Mutating an antibody Fv against a bacterial response regulator

The target was a response regulator transcription factor from Coriobacteriia, possibly a single domain of it: RHGGGDDEAQAHALDQQCARLAQEYALTEREGEVFRLLARGRNVPFIEEELIISRNTIKTHIKHIYQKMDLHSQQELIDLAETY

The starting Fv, with heavy (HC) and light (LC) chains each numbered sequentially: VH: QVQLVESGGGVVQPGRSLRLSCAASGFTDRHNYMHWVRQTTGKGLEWVAIISYYGGHTYYADSVKGRLTISRDNSKNTLYLQMNSLRVEDTALYYCAREENEEDDGLDGIAIWGQGTMVTVSS VL: DIQMTQSPSTLSASVGDRVTITCRASQSVFDFLAWYQQKPGKAPNLLIYKADSLFSGVPSRFSGSGSGTEFTLTISSLQPDDFATYYCQQNFDSSTFGQGTRVEIK

Structure prediction before any mutation:
Amino acid sequence: RHGGGDDEAQAHALDQQCARLAQEYALTEREGEVFRLLARGRNVPFIEEELIISRNTIKTHIKHIYQKMDLHSQQELIDLAETY
Amino acid sequence: QVQLVESGGGVVQPGRSLRLSCAASGFTDRHNYMHWVRQTTGKGLEWVAIISYYGGHTYYADSVKGRLTISRDNSKNTLYLQMNSLRVEDTALYYCAREENEEDDGLDGIAIWGQGTMVTVSS
Amino acid sequence: DIQMTQSPSTLSASVGDRVTITCRASQSVFDFLAWYQQKPGKAPNLLIYKADSLFSGVPSRFSGSGSGTEFTLTISSLQPDDFATYYCQQNFDSSTFGQGTRVEIK
Repeated sequence: RHGGGDDEAQAHALDQQCARLAQEYALTEREGEVFRLLARGRNVPFIEEELIISRNTIKTHIKHIYQKMDLHSQQELIDLAETY
Repeated sequence: QVQLVESGGGVVQPGRSLRLSCAASGFTDRHNYMHWVRQTTGKGLEWVAIISYYGGHTYYADSVKGRLTISRDNSKNTLYLQMNSLRVEDTALYYCAREENEEDDGLDGIAIWGQGTMVTVSS
Repeated sequence: DIQMTQSPSTLSASVGDRVTITCRASQSVFDFLAWYQQKPGKAPNLLIYKADSLFSGVPSRFSGSGSGTEFTLTISSLQPDDFATYYCQQNFDSSTFGQGTRVEIK
């Protein structure tokens, strides 16, 4: 989006942090994929298109992610991923 | 400027069928969810159904499952609600509605509404 | 279906008042909550989505808060244009609207 090199480095660091969190909280592989996109601020329509899964399937994954990590909103998820 | 215009409402007897149509204009986004929402006169809103752009994913309120069917024909830019086995409690103003999907906004709400078409089910 | 209960059902207020409307869900809907305004004879207008995000073009005196099972719509300083009926809507599991809150001039 802004500055290609800086964006790539930030994306790589966030991906590493998301992978560590997914392992720490025992997310499934699919939950980890949804989690990473949520941490980047992506919405349900984007995730549906990117992962080719239905709206309801995504919301089921979100439910399980939030339950496993004791989160209540996407902003809490983003805050956790950025501060971890 | 997306516009939604519903039609097909009317007065019908219980047990009969009716098909509502919603003509859409100004659509440029293929990944829009569309809804039917109904409202009893002077009363609250009740969500009825949602459909994905390609029609592969449909979901219904419990009160209408098995009786009402949402569908769309993208070549005609038209949303439909097939209403079978109508009951008196189905009497309502029926809105056609569209979610606005902006990639970065995370919008999960109904931004665009038609004016509604009235369905009255009475003997 | 998840039940959505608004309170109060009717609220009388004066221009300039701070108005709060609450919405309670029968089970957690996380942040999948929207607020709408509706005036007589008109379709609803989206105000707030994702519990606390202001929809484009909506005045900043409107704000939303909450997550899980309890949500609040706040109008910081009521204006003449704000006398209307307000609805919450959960979008987590299918969808369900609250029964509405009518805000009347005092």

All structures and binding effects below are a prediction model's presumably reasonable guesses, not measurements.

The first design, HC Tyr59His + Glu99Trp, was predicted to bind far worse than the start. Tyr59 in CDR-H2 had rested against target Asn56, and Glu99 in CDR-H3 had formed a salt bridge with target Arg55. Losing that charge pair was a plausible cost, but the mutant could not be placed reliably, and neither mutation could be blamed alone.

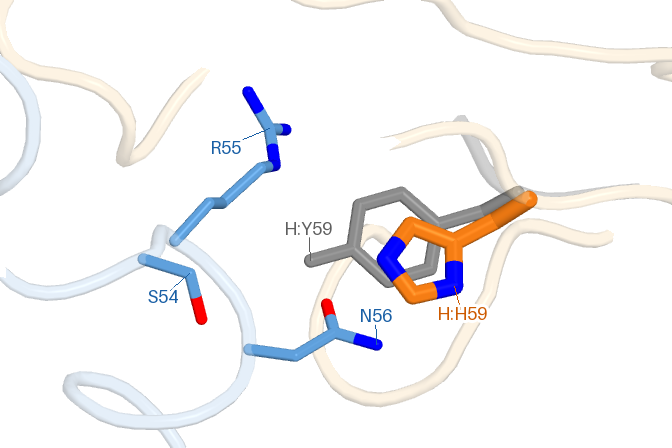
HC Tyr59His overlaid on the earlier pose, with the old side chain gray, the new one orange, and target Ser54, Arg55 and Asn56 blue. Throughout, dashed lines are the polar contacts of just the one model drawn; the text follows the consensus of the predictions, so the two can differ.

HC Asp108Glu outperformed the start in silico. The aspartate in CDR-H3 had made no lasting contact, whereas the glutamate lay against target Val44. Glutamate carries the same charge on a side chain one methylene longer, so the gain probably came from reach. This became the best design so far.

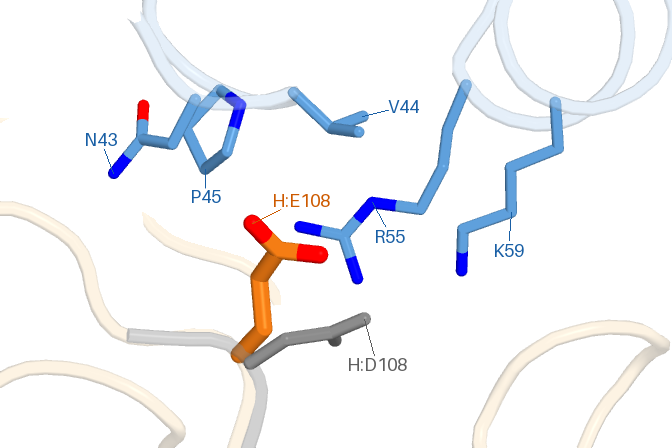
HC Asp108Glu with target Asn43, Val44, Pro45, Arg55 and Lys59.

With HC His57Tyr added, predicted affinity decreased sharply. The histidine in CDR-H2 had sat against target Ser54, and the tyrosine version had no dependable binding geometry. The larger ring may have fitted poorly there, though no modelled contact could confirm it. His57 stayed.

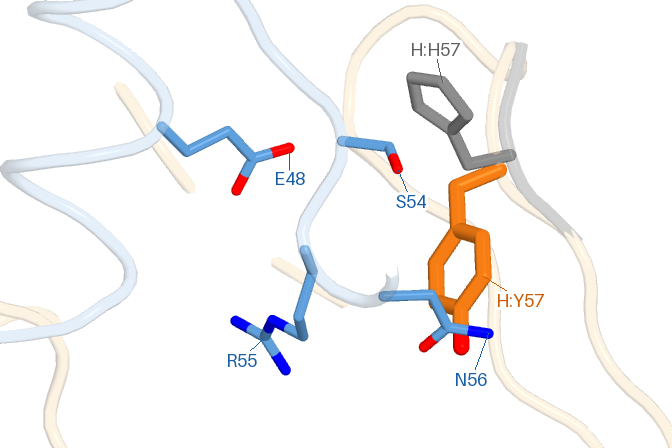
HC His57Tyr overlaid on the earlier pose, with target Glu48, Ser54, Arg55 and Asn56.

HC Tyr59Thr + Glu108Gln underperformed the best design so far by a wide margin in silico. The short threonine only grazed target Asn56, where tyrosine had packed, and the neutral glutamine did not keep the contact with target Val44. Either loss could have mattered, and both mutations were discarded.

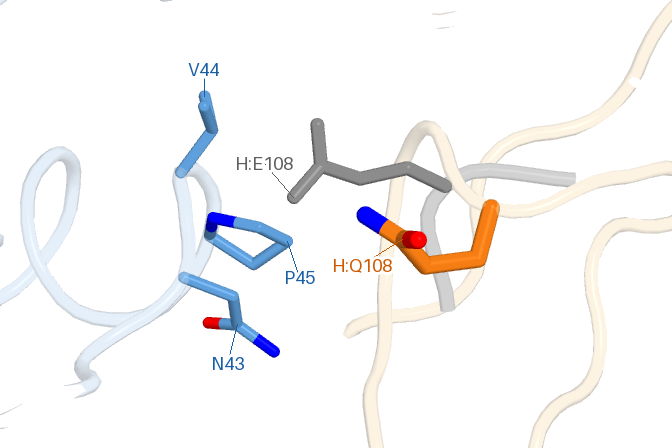
HC Glu108Gln with target Asn43, Val44 and Pro45.

LC Asp31Glu was expected to reduce affinity. In CDR-L1, the aspartate had touched target Ser73 and hydrogen bonded to the backbone of target Gln74. The glutamate instead formed a salt bridge with target Lys63, and the Fv adopted a different pose. Backbone hydrogen bonds demand precise spacing, which the shorter acid probably supplied, and Asp31 was retained.

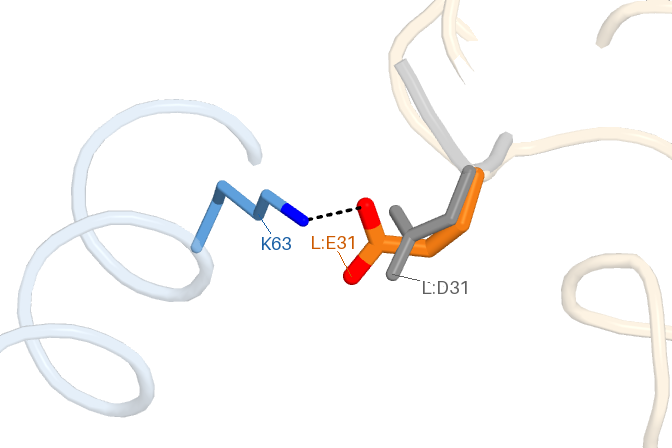
LC Asp31Glu near target Lys63, with the old binder overlaid on the new pose.

For HC Tyr33Ile + Glu100Asp, predicted binding was reduced. Tyr33 in CDR-H1 had hydrogen bonded to target Glu48 and leaned on both it and Arg55. Isoleucine, which has no hydroxyl, contacted target Pro45 instead, while HC His57 picked up a hydrogen bond to Glu48. HC position 100 had no persistent contact with either acid, making position 33 the likelier, though unproven, cause. Neither mutation was kept.

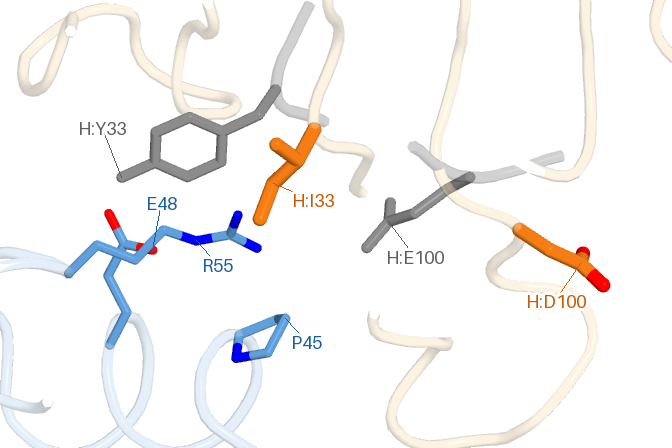
HC Tyr33Ile + Glu100Asp with target Pro45, Glu48 and Arg55.

The design carrying LC Phe92Leu was predicted to bind much worse and was dropped. The phenylalanine in CDR-L3 had lain against target Lys59, and with leucine the complex became too uncertain to interpret. A flat ring may cover the hydrocarbon stem of a lysine better than a smaller, branched side chain can.

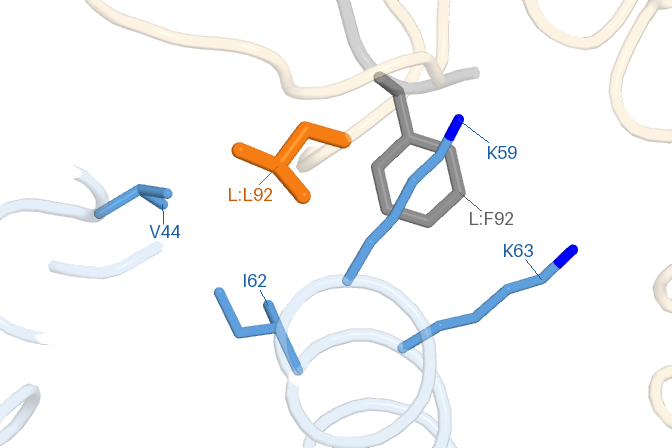
LC Phe92Leu with target Val44, Lys59, Ile62 and Lys63.

HC Tyr33Thr + LC Phe30Tyr increased predicted affinity. Threonine gave up target Glu48 but stayed against target Arg55 and hydrogen bonded to it. In CDR-L1, Tyr30 kept the phenylalanine's contacts with target Tyr66 and His72, though not with Lys63 in this model. Elsewhere, HC Tyr59 gained a hydrogen bond to target Ser54, HC Asp105 met target Asn43, and HC Glu108 formed a salt bridge with Arg55. A small polar residue at position 33 may have let the heavy chain settle around that arginine, but the mutations were not tested separately. Both were carried forward.

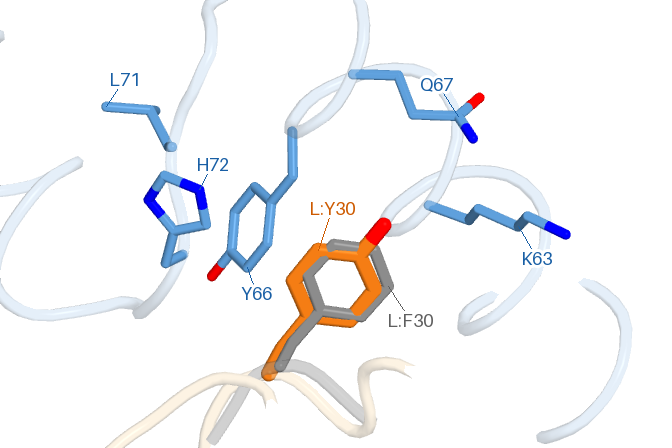
LC Phe30Tyr with target Lys63, Tyr66, Gln67, Leu71 and His72.

On that background, HC Gly106Ser + Leu107Ile improved predicted binding. In CDR-H3, serine preserved glycine's backbone hydrogen bond to target Asn43 and added packing against target Pro45. Leucine had only brushed Pro45, and isoleucine brushed both it and Asn43. Meanwhile, HC Asp105 lost its packing with Asn43 and a salt bridge to target Arg42. A closer fit at the proline may have outweighed those losses, although the credit belonged to the pair. This became the best design so far.

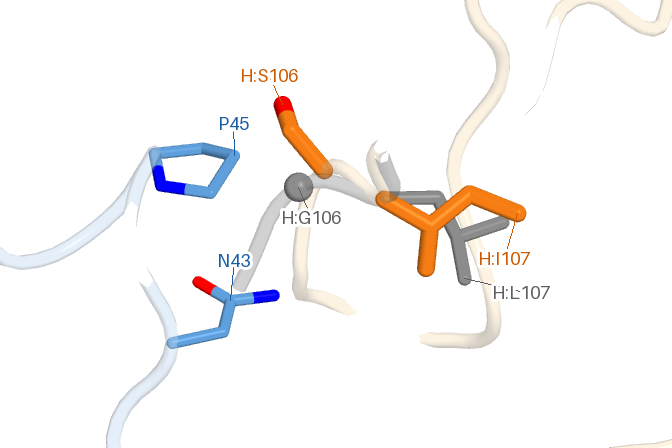
HC Gly106Ser + Leu107Ile with target Asn43 and Pro45.

LC Phe32Thr + Asn91Gln was expected to reduce affinity greatly. Phe32 in CDR-L1 had covered target Val44, Lys59 and Ile62, while the backbone of Asn91 in CDR-L3 had hydrogen bonded to Lys59. No trustworthy pose emerged for the mutant. Removing a ring from a largely nonpolar patch was a likely cost, though position 91 may also have contributed. Both mutations were rejected.

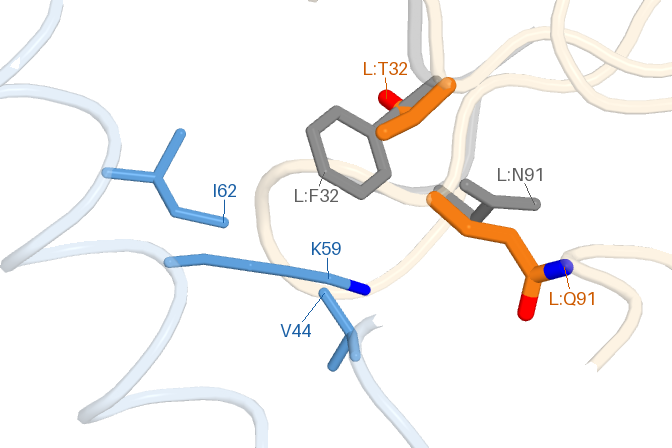
LC Phe32Thr + Asn91Gln overlaid on the earlier pose, with target Val44, Lys59 and Ile62.

HC Ile50Asp + LC Phe32Asp underperformed severely in silico. Asp50 in CDR-H2 formed a salt bridge with target Arg55, which isoleucine had scarcely reached, and Asp32 formed one with target Lys59. However, the phenylalanine's packing vanished, HC Thr33 let go of Arg55, and HC His57 moved from target Ser54 to Glu48. HC Tyr59 gained hydrogen bonds to Glu48 and the Arg55 backbone. Charged groups must shed water to pair, so the new bridges probably could not repay the lost contacts. The design was set aside.

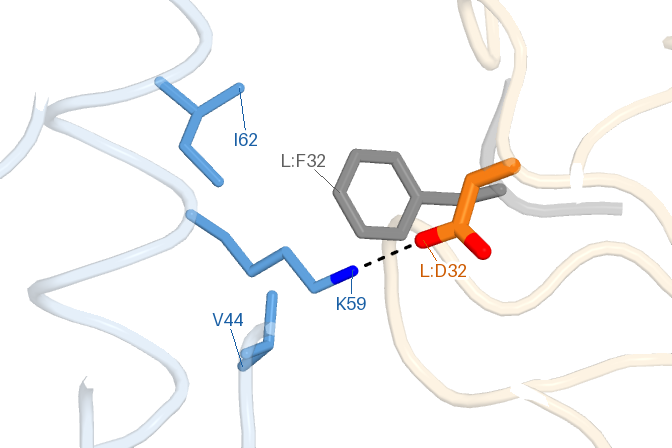
LC Phe32Asp with target Val44, Lys59 and Ile62.

HC Tyr59Arg left predicted binding about unchanged. Arginine still lay against target Asn56, and a hydrogen bond to that residue replaced tyrosine's bond to target Ser54. The exchange looked even, suggesting that a long side chain with a polar tip sufficed. Tyrosine was kept.

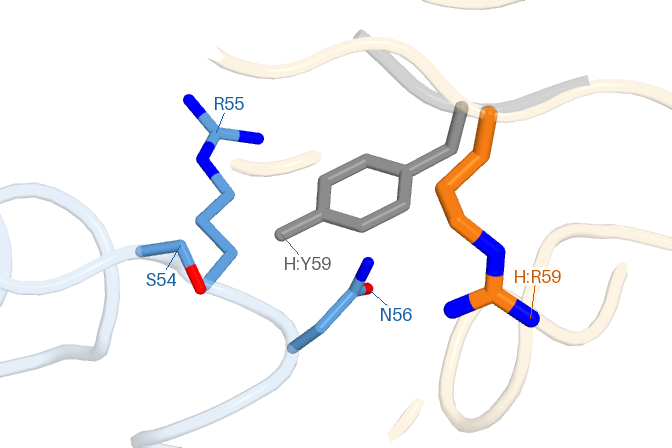
HC Tyr59Arg with target Ser54, Arg55 and Asn56.

HC Asp105Glu + Ser106Asn roughly matched the best design so far in silico. Either acid at position 105 merely skimmed target Asn43, and asparagine reproduced serine's backbone hydrogen bond to Asn43 and its contact with target Pro45. Neither mutation was adopted.

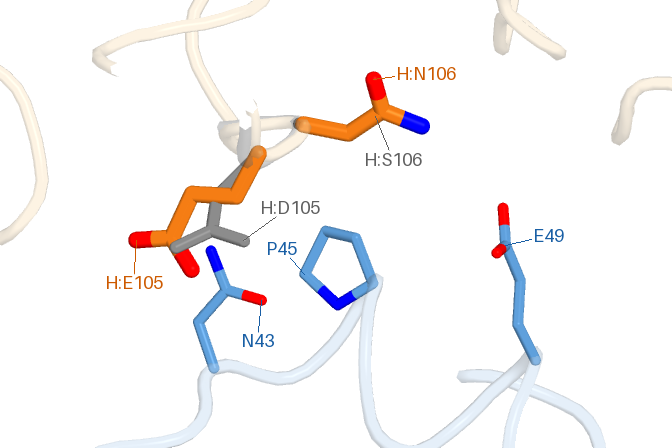
HC Asp105Glu + Ser106Asn with target Asn43, Pro45 and Glu49.

With HC Asn32Tyr, predicted affinity stayed much the same. Neither residue engaged the target consistently, despite lying in CDR-H1, which probably explained the tolerance. Asparagine remained.

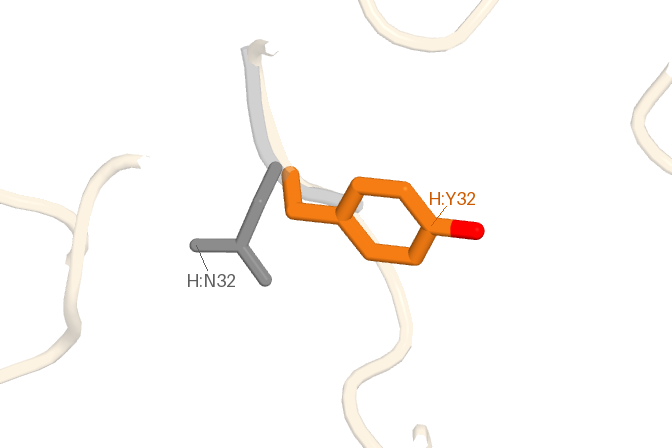
HC Asn32Tyr, with no target residue near enough to draw.

LC Tyr30Leu was predicted to bind far worse. In the best design so far, tyrosine spanned target Lys63, Tyr66 and His72, whereas leucine reached only Tyr66. Its neighbours suffered too: LC Asp31 lost target Ser73 and Gln74, and LC Phe32 lost target Ile62. New contacts from HC His57, HC Tyr59 and LC Asp93 to target Ile53, Ser54 and Asn56, respectively, did not compensate. An aromatic ring here apparently helped seat the surrounding loop, and tyrosine stayed.

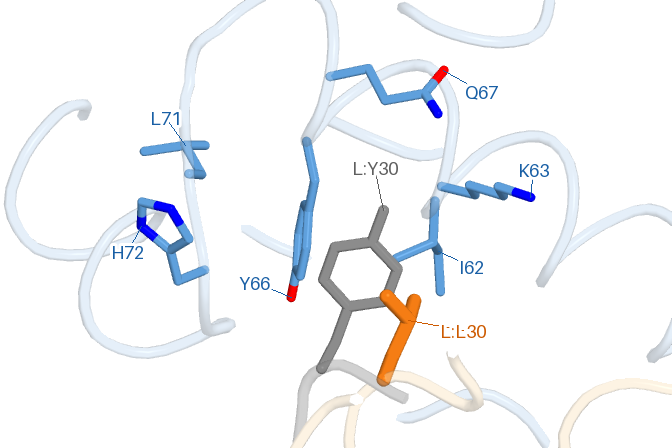
LC Tyr30Leu with target Ile62, Lys63, Tyr66 and His72 among the residues drawn.

The best design overall combined HC Tyr33Thr + Gly106Ser + Leu107Ile + Asp108Glu with LC Phe30Tyr. It had a confidently modelled interface and was predicted to bind far better than the start.

Its sequence: VH: QVQLVESGGGVVQPGRSLRLSCAASGFTDRHNTMHWVRQTTGKGLEWVAIISYYGGHTYYADSVKGRLTISRDNSKNTLYLQMNSLRVEDTALYYCAREENEEDDSIEGIAIWGQGTMVTVSS VL: DIQMTQSPSTLSASVGDRVTITCRASQSVYDFLAWYQQKPGKAPNLLIYKADSLFSGVPSRFSGSGSGTEFTLTISSLQPDDFATYYCQQNFDSSTFGQGTRVEIK

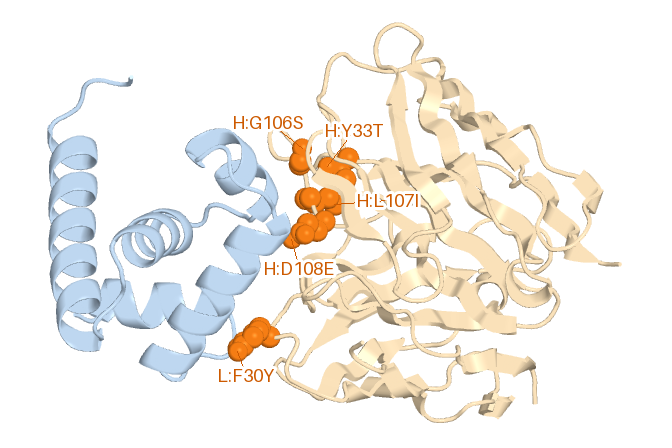
The whole final complex, with the target pale blue, the binder pale orange, and side chains that differ from the start as orange spheres.

On the heavy chain, the predictions favored acids able to reach the target's basic residues. Glu99 paired with target Arg55, while Glu108, the only mutation to improve predicted binding when made alone, ultimately paired with target Arg55 and Lys59 and lay against Val44 and Pro45. Small polar residues suited HC 33, beside Arg55, and HC 106, beside Pro45, although both arrived with partner mutations and asparagine also appeared acceptable at 106. Along target Ser54 and Asn56, histidine was preferred to tyrosine at HC 57, and either tyrosine or arginine served at HC 59.

On the light chain, the predictions favored aromatic rings at 30, 32 and 92, covering target Val44, Lys59, Ile62, Lys63, Tyr66 and His72, with a short aspartate at LC 31 for the backbone of target Gln74. They argued against shrinking those rings, lengthening that aspartate, or giving up established packing for a new salt bridge.